# Minibinder mutants against a histidine phosphatase family protein

The target was a histidine phosphatase family protein from Pseudoalteromonas.

Target sequence: MRHLIIFLLFCTHFAHAEPDSIYLFRHSEKEKGPNPHLTHAGKQRASQLSSLIEGSKPVTLYSTDYNRTLETANALAKDLGVKVQVYNPRELVQFTQDILIQSGTIIIVGHSNTSVELAALFSELAVDKMAESEFSRYFLLQRTGQNYHLSDLQMTFE

Starting binder: MVEVELKKRYKLKLIVNGTVVEPAEGRIKQSRKNGRPMALVIANGNTRPIPIEELENYEVKPADNQ

In silico complex, binder last:
């Protein structure tokens, strides 16, 4: 009956959930008009986003269902070898709960408003608005016990 | 008396000295830090966490009827 204790210890090793890291990106530079595509500059920025990602596997990638967000996320998906999953930007509280039962690294592509709201939801800290002209700002949430430490960052590329 | 539900979206109007000052939106969640309900208040793109009891300073109406 000594194997019962081993099974209990083994079960505790599978009990940890919650991502170690969560990246929040606004879509890259976009054209004008309704549901616009990325500009040339936006495509160039999107192609570099994977260089910012550090974290444990698995990597899970989310985007809202707009041309600008999907195109930004697809650049990440190509480089990281993952699929894009779509989320509803009107249900962000539920979305954060769905994220927090996962593990590894989560990457979320959205909008200036959803990025700020998600940063505040995960960290429970005040987060200032993202200006319409801000395409280089992003957030990194890193798990510290039962909380997430918020880093409010600017993209740097070589 | 205002009752709020987790995961629901709300329209908020801050009241200062009996006067409505600024429209906002609200999101209700359970705090990870203390396990109690809390609100995120969104005004002009800025997001601020507050304890749920501070909603007494706001006029609160559901947003999810649409």
């Amino acid at each position: 009956m000594r194997h019962l204790i081993i099974f209990l210890l083994f079960c505790t090793h599978f009990a940890h959930a919650e991502p170690d890291s969560i990246y929040l990106f606004r879509h890259s530079e976009k054209e004008k008009g309704p549901n616009p595509h990325l500009t040339h500059a936006g495509k160039q920025r999107a192609s570099q986003l994977s260089s910012l990602i550090e974290g444990s596997k698995p990597v899970t990638l989310y985007s809202t269902d707009y041309n600008r967000t999907l195109e930004t996320a697809n650049a990440l998906a190509k480089d990281l070898g993952v699929k894009v999953q779509v989320y509803n930007p009107r249900e962000l509280v539920q979305f954060t709960q769905d994220i927090l039962i996962q593990s590894g690294t989560i990457i979320i592509v959205g909008h200036s408003n959803t990025s700020v709201e998600l940063a505040a939801l995960f960290s429970e800290l005040a987060v200032d608005k993202m200006a319409e002209s801000e395409f280089s700002r992003y957030f990194l949430l890193q798990r510290t016990g039962q909380n997430y430490h918020l880093s409010d960052l600017q993209m740097t590329f070589e | 008396m205002v009752e709020v539900e987790l995961k629901k979206r709300y329209k908020l109007k801050l009241i200062v000295n009996g006067t409505v000052v600024e429209p906002a939106e609200g999101r209700i969640k359970q705090s990870r830090k203390n396990g109690r309900p809390m609100a995120l208040v969104i005004a002009n793109g800025n997001t601020r966490p507050i304890p749920i009891e501070e909603l007494e300073n706001y006029e609160v109406k559901p947003a999810d009827n649409q």

All structures and binding outcomes here were predicted by computation, and none was measured in an experiment.

## 1. R9->K and L40->Q

The first mutant combined R9->K with L40->Q, and computed binding fell far below that of the starting binder, the initial reference. Binder R9 had lain against the like-charged target R90, while L40 had covered A120 and L121 on a target helix. The mutant could not be placed reliably, so its contacts were unknown and neither mutation could be blamed alone.

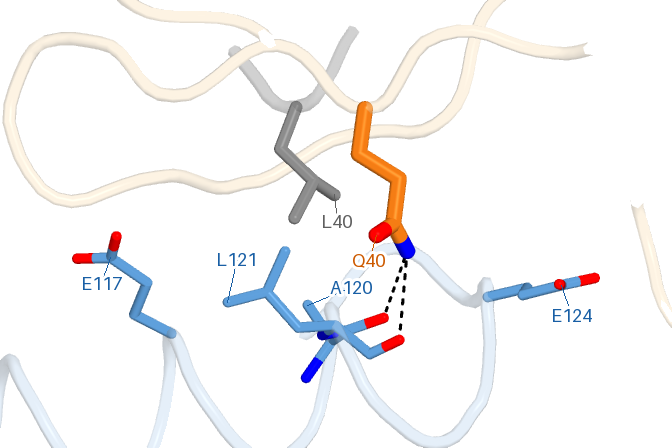
L40->Q near target E117, A120, L121 and E124, with the old side chain gray, the new one orange and target residues blue. Here and below, any dashes link polar atoms that lie close in one sampled model; some don't hold up in repeat predictions, and the text doesn't count them.

## 2. R9->Q and N46->Y

With R9->Q and N46->Y, computed binding stayed about level, and neither was kept. Neutral Q9 replaced the like-charge pairing with a hydrogen bond to the backbone of target R90. In a binder loop, Y46 rested against target V127 and D128, whereas N46 had bonded to the K129 backbone. Gains and losses may have cancelled.

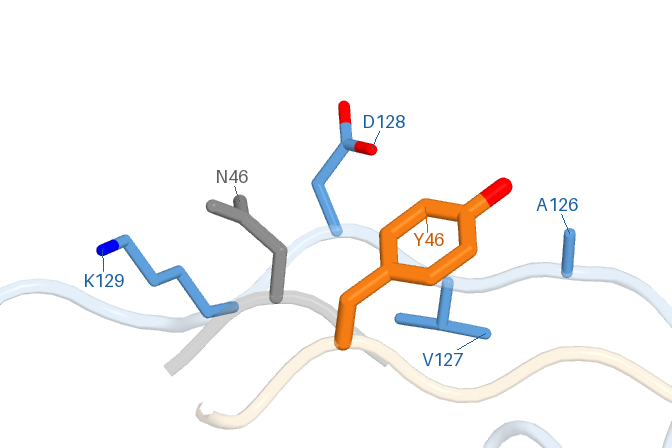
N46->Y beside target A126, V127, D128 and K129.

## 3. G45->K

G45->K left computed binding essentially unchanged, so the reference stood. The loop glycine had only grazed target V116, D128 and K129. Lysine reached far enough to lie against K129, but contact between two positive side chains apparently offered little.

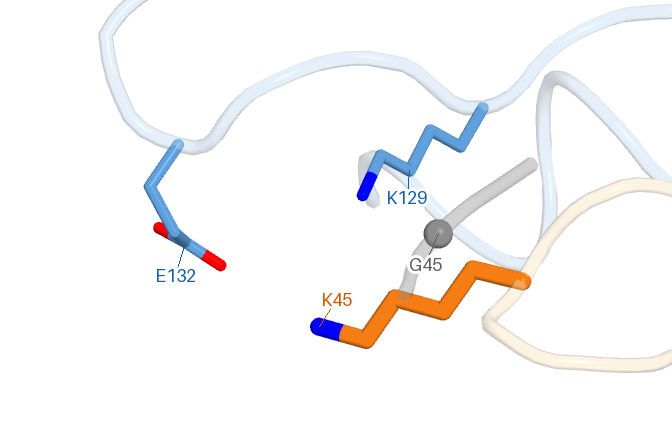
G45->K with target K129 and E132.

## 4. R32->L and R48->P

Computed binding went down steeply with R32->L and R48->P, and both were discarded. Binder R32 had formed a salt bridge with target E18, touched L100 and Y148, and bonded to the Q146 backbone; R48 had merely brushed target A126. No dependable pose emerged. Leucine cannot make arginine's polar side-chain contacts, and proline may have distorted the binder's fourth strand, so either could have been responsible.

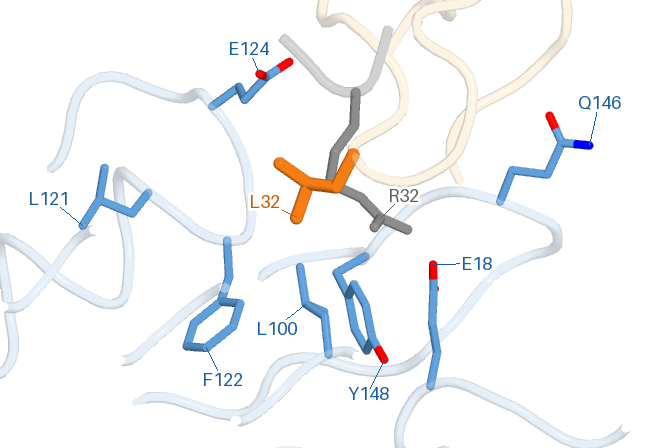
R32->L among target E18, L100, E124, Q146 and Y148.

## 5. L40->V

L40->V made no real difference to computed binding and was not retained. On the binder's third strand, the shorter valine lost target A120 but still met L121, and binder N65 gained a backbone hydrogen bond to target R90. A smaller hydrophobic residue seemed adequate here.

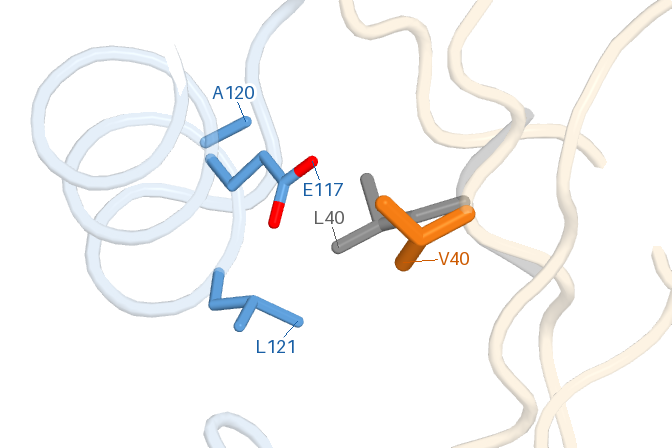
L40->V facing target E117, A120 and L121.

## 6. K29->F and G45->K

Pairing K29->F with G45->K sent computed binding up sharply, and this mutant became the reference. On the binder's second strand, K29 had made a salt bridge with target E124 and a hydrogen bond to the L121 backbone. F29 gave these up and lay across target V93, L121 and E124. Binder K45 formed a backbone-to-backbone hydrogen bond with target K129, which also gained a bond from binder N44 and lost one from N46.

Since G45->K alone had been neutral, the likelier cause was the ring covering the target's hydrophobic V93 and L121, although the mutations may have cooperated.

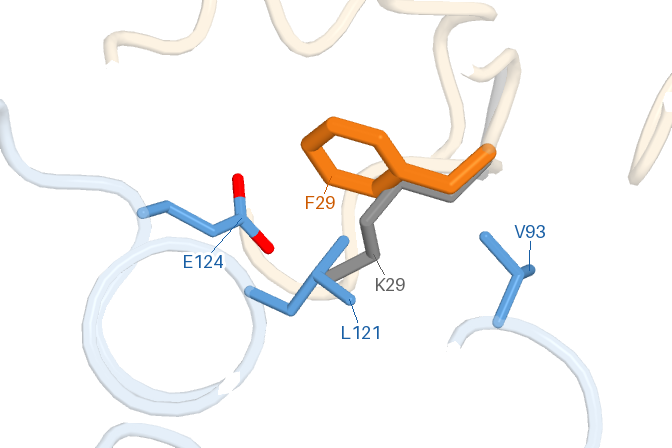
K29->F with target V93, L121 and E124.

## 7. F29->R

After F29->R, computed binding dropped a long way, so phenylalanine stayed. Arginine behaved like the earlier lysine, pairing with target E124 and bonding to the L121 backbone while losing V93. The bonds from binder N44 and K45 to target K129 also disappeared. This suggested that hydrophobic coverage was worth more at position 29 than a salt bridge.

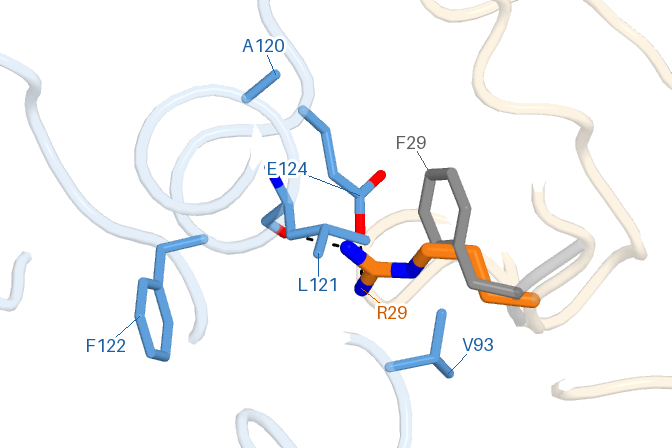
F29->R near target V93, L121 and E124.

## 8. R32->K and N65->H

Computed binding held steady with R32->K and N65->H, and the reference was unchanged. Lysine preserved the salt bridge to target E18 and the contacts with L100, E124 and Q146, though not Y148. Its similar length and charge probably explained the tolerance. Near the binder's C terminus, H65 only skimmed target R90, as N65 had.

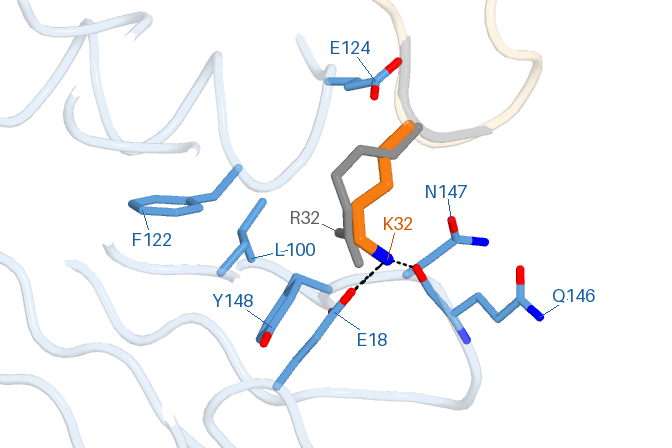
R32->K among target E18, L100, E124, Q146 and Y148.

## 9. F29->Y and R32->Y

The mutant carrying F29->Y and R32->Y roughly matched the reference in computed binding and did not replace it. Y29 still covered target V93 and L121 and added a hydrogen bond to E124. Y32 lost the salt bridge to target E18 but settled against L100, F122 and Y148, bonding to the F122 backbone. That packing, or a new salt bridge from binder K33 to target E124, may have compensated.

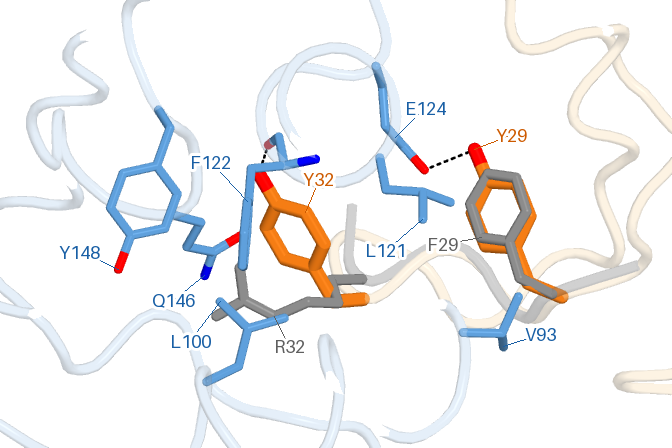
F29->Y and R32->Y near target V93, L100, L121, F122, E124 and Y148, with the old binder overlaid on the new pose.

## 10. R9->G

R9->G drove computed binding down heavily and was dropped. Glycine removed the positive charge near target R90 but made no stable contact itself. Binder K7 lost its hold on target V93 and Q94, and binder R27 also left V93. Because glutamine had been tolerated here in a double mutant, the likely problem was flexible glycine loosening the first strand.

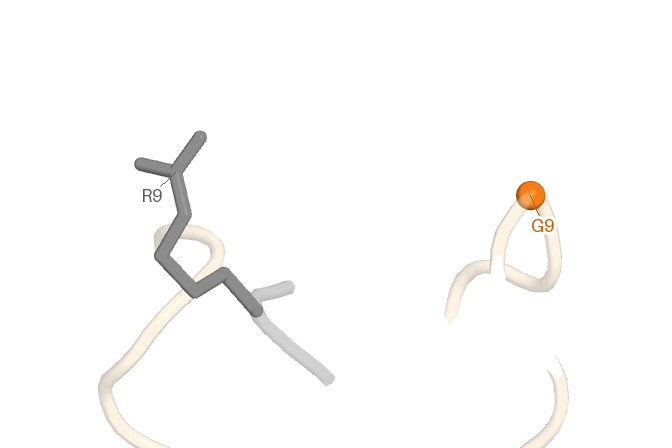
R9->G, with the old binder overlaid on the new pose and no target residue near enough to draw.

## 11. I28->R and K33->F

A large fall in computed binding followed I28->R and K33->F, and neither was carried forward. Position 28 still scarcely reached target V93, and position 33 still lay against target E124 and N147, so the local contacts did not explain the result. Farther away, binder K7 lost target V93 and Q94, hinting at a shift in the binder's sheet.

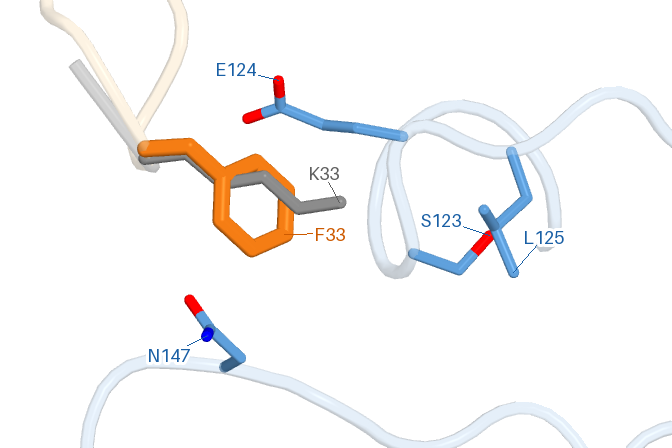
K33->F beside target S123, E124, L125 and N147.

## 12. R27->V

With R27->V, computed binding went up, making this mutant the reference. Valine kept the contact with target V93, while the salt bridge to target E117 passed from binder R27 to R9. Valine suits a strand and a hydrophobic neighbour, and removing one arginine may have freed the other to reach the glutamate.

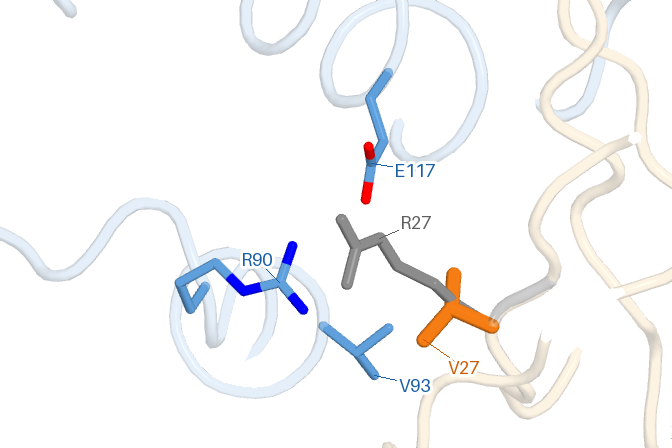
R27->V with target R90, V93 and E117.

## 13. R9->Y and L40->R

Together, R9->Y and L40->R lowered computed binding greatly, leaving the reference in place. Y9 lost the salt bridge to target E117 and made only glancing contacts. R40 touched target A120 and L121 and bonded to the backbones of A120 and L125, but brought a charge onto a hydrophobic patch. Either change could have been costly.

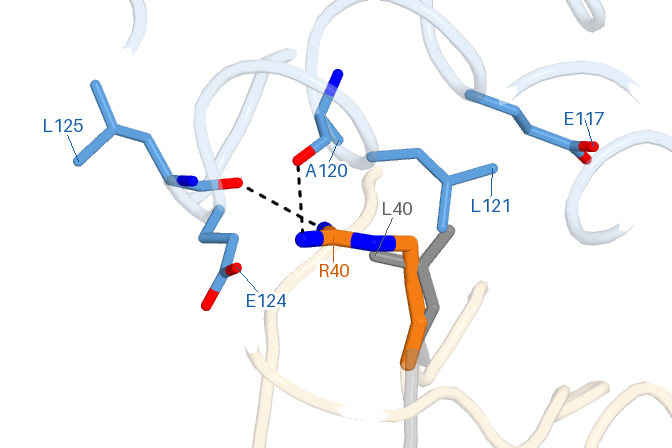
L40->R near target E117, A120, L121, E124 and L125.

## 14. K33->L

Computed binding hardly moved with K33->L, which was not kept. Leucine lay against target E124 and N147 as lysine had, losing only the hydrogen bond to the S123 backbone. Neither that bond nor the charge appeared essential in this binder loop.

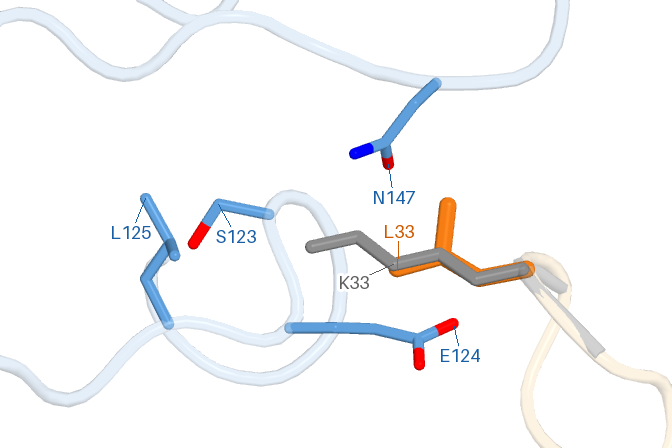
K33->L beside target S123, E124, L125 and N147.

## 15. L40->Q

On its own, L40->Q brought computed binding down, and leucine remained. Glutamine still touched target L121 but no longer rested against E117. Given valine's earlier tolerance, the probable cost was placing a polar amide against the target's leucine.

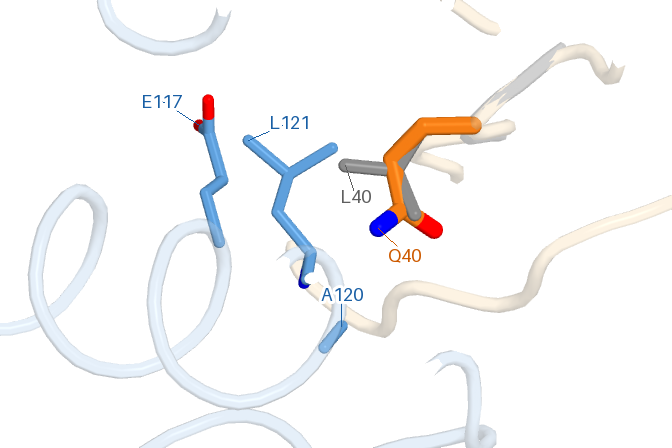
L40->Q facing target E117, A120 and L121.

## 16. N44->P

N44->P left computed binding about where it was and was not adopted. Proline lost the hydrogen bond to target K129 and barely reached that residue, suggesting that this loop contact contributed little.

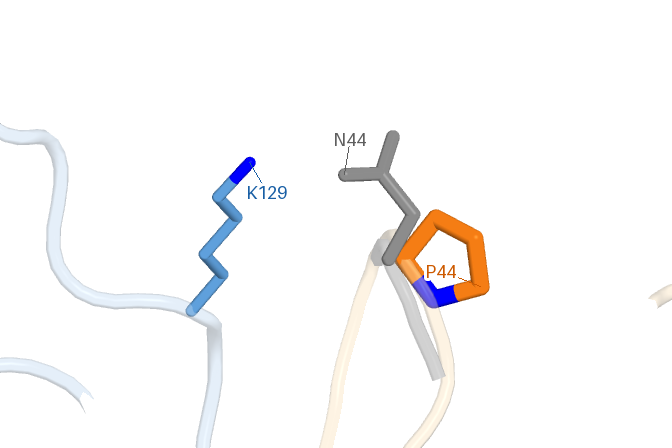
N44->P with target K129.

## What the predictions favored

The best design carried R27->V, K29->F and G45->K, and its computed binding was far above that of the start.

Final binder: MVEVELKKRYKLKLIVNGTVVEPAEGVIFQSRKNGRPMALVIANKNTRPIPIEELENYEVKPADNQ

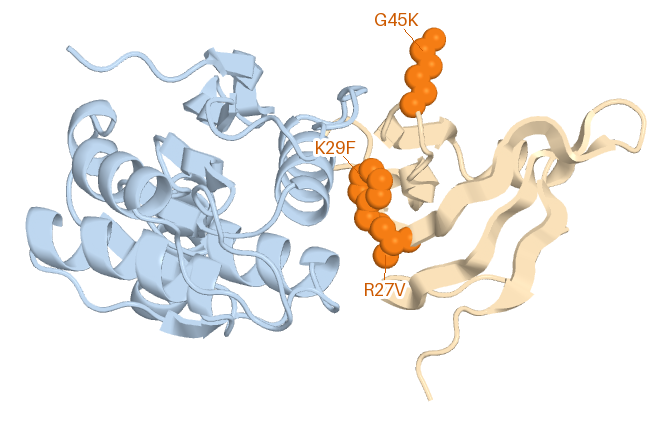
The final complex, with the target pale blue, the binder pale orange and side chains differing from the start as orange spheres.

The predictions favored a hydrophobic centre over the target's helical V93 and L121: an aromatic ring at binder position 29, valine at 27, and leucine or valine at 40. Around it, binder K7 hydrogen-bonded to target Q94 and Q97, binder R9 paired with target E117, and binder S31 bonded to target E124. The backbones of binder K45 and T47 held the target loop at K129 and V127. Position 32 accepted a long positive side chain reaching target E18 or, alongside Y29, a tyrosine against target L100 and Y148. Leucine at 33 and proline at 44 were tolerated.

The predictions argued against a positive residue at binder position 29, a polar one at 40 and glycine at 9. Proline at 48 and arginine at 28, both in strands, also warranted caution, although each was tested only with another mutation.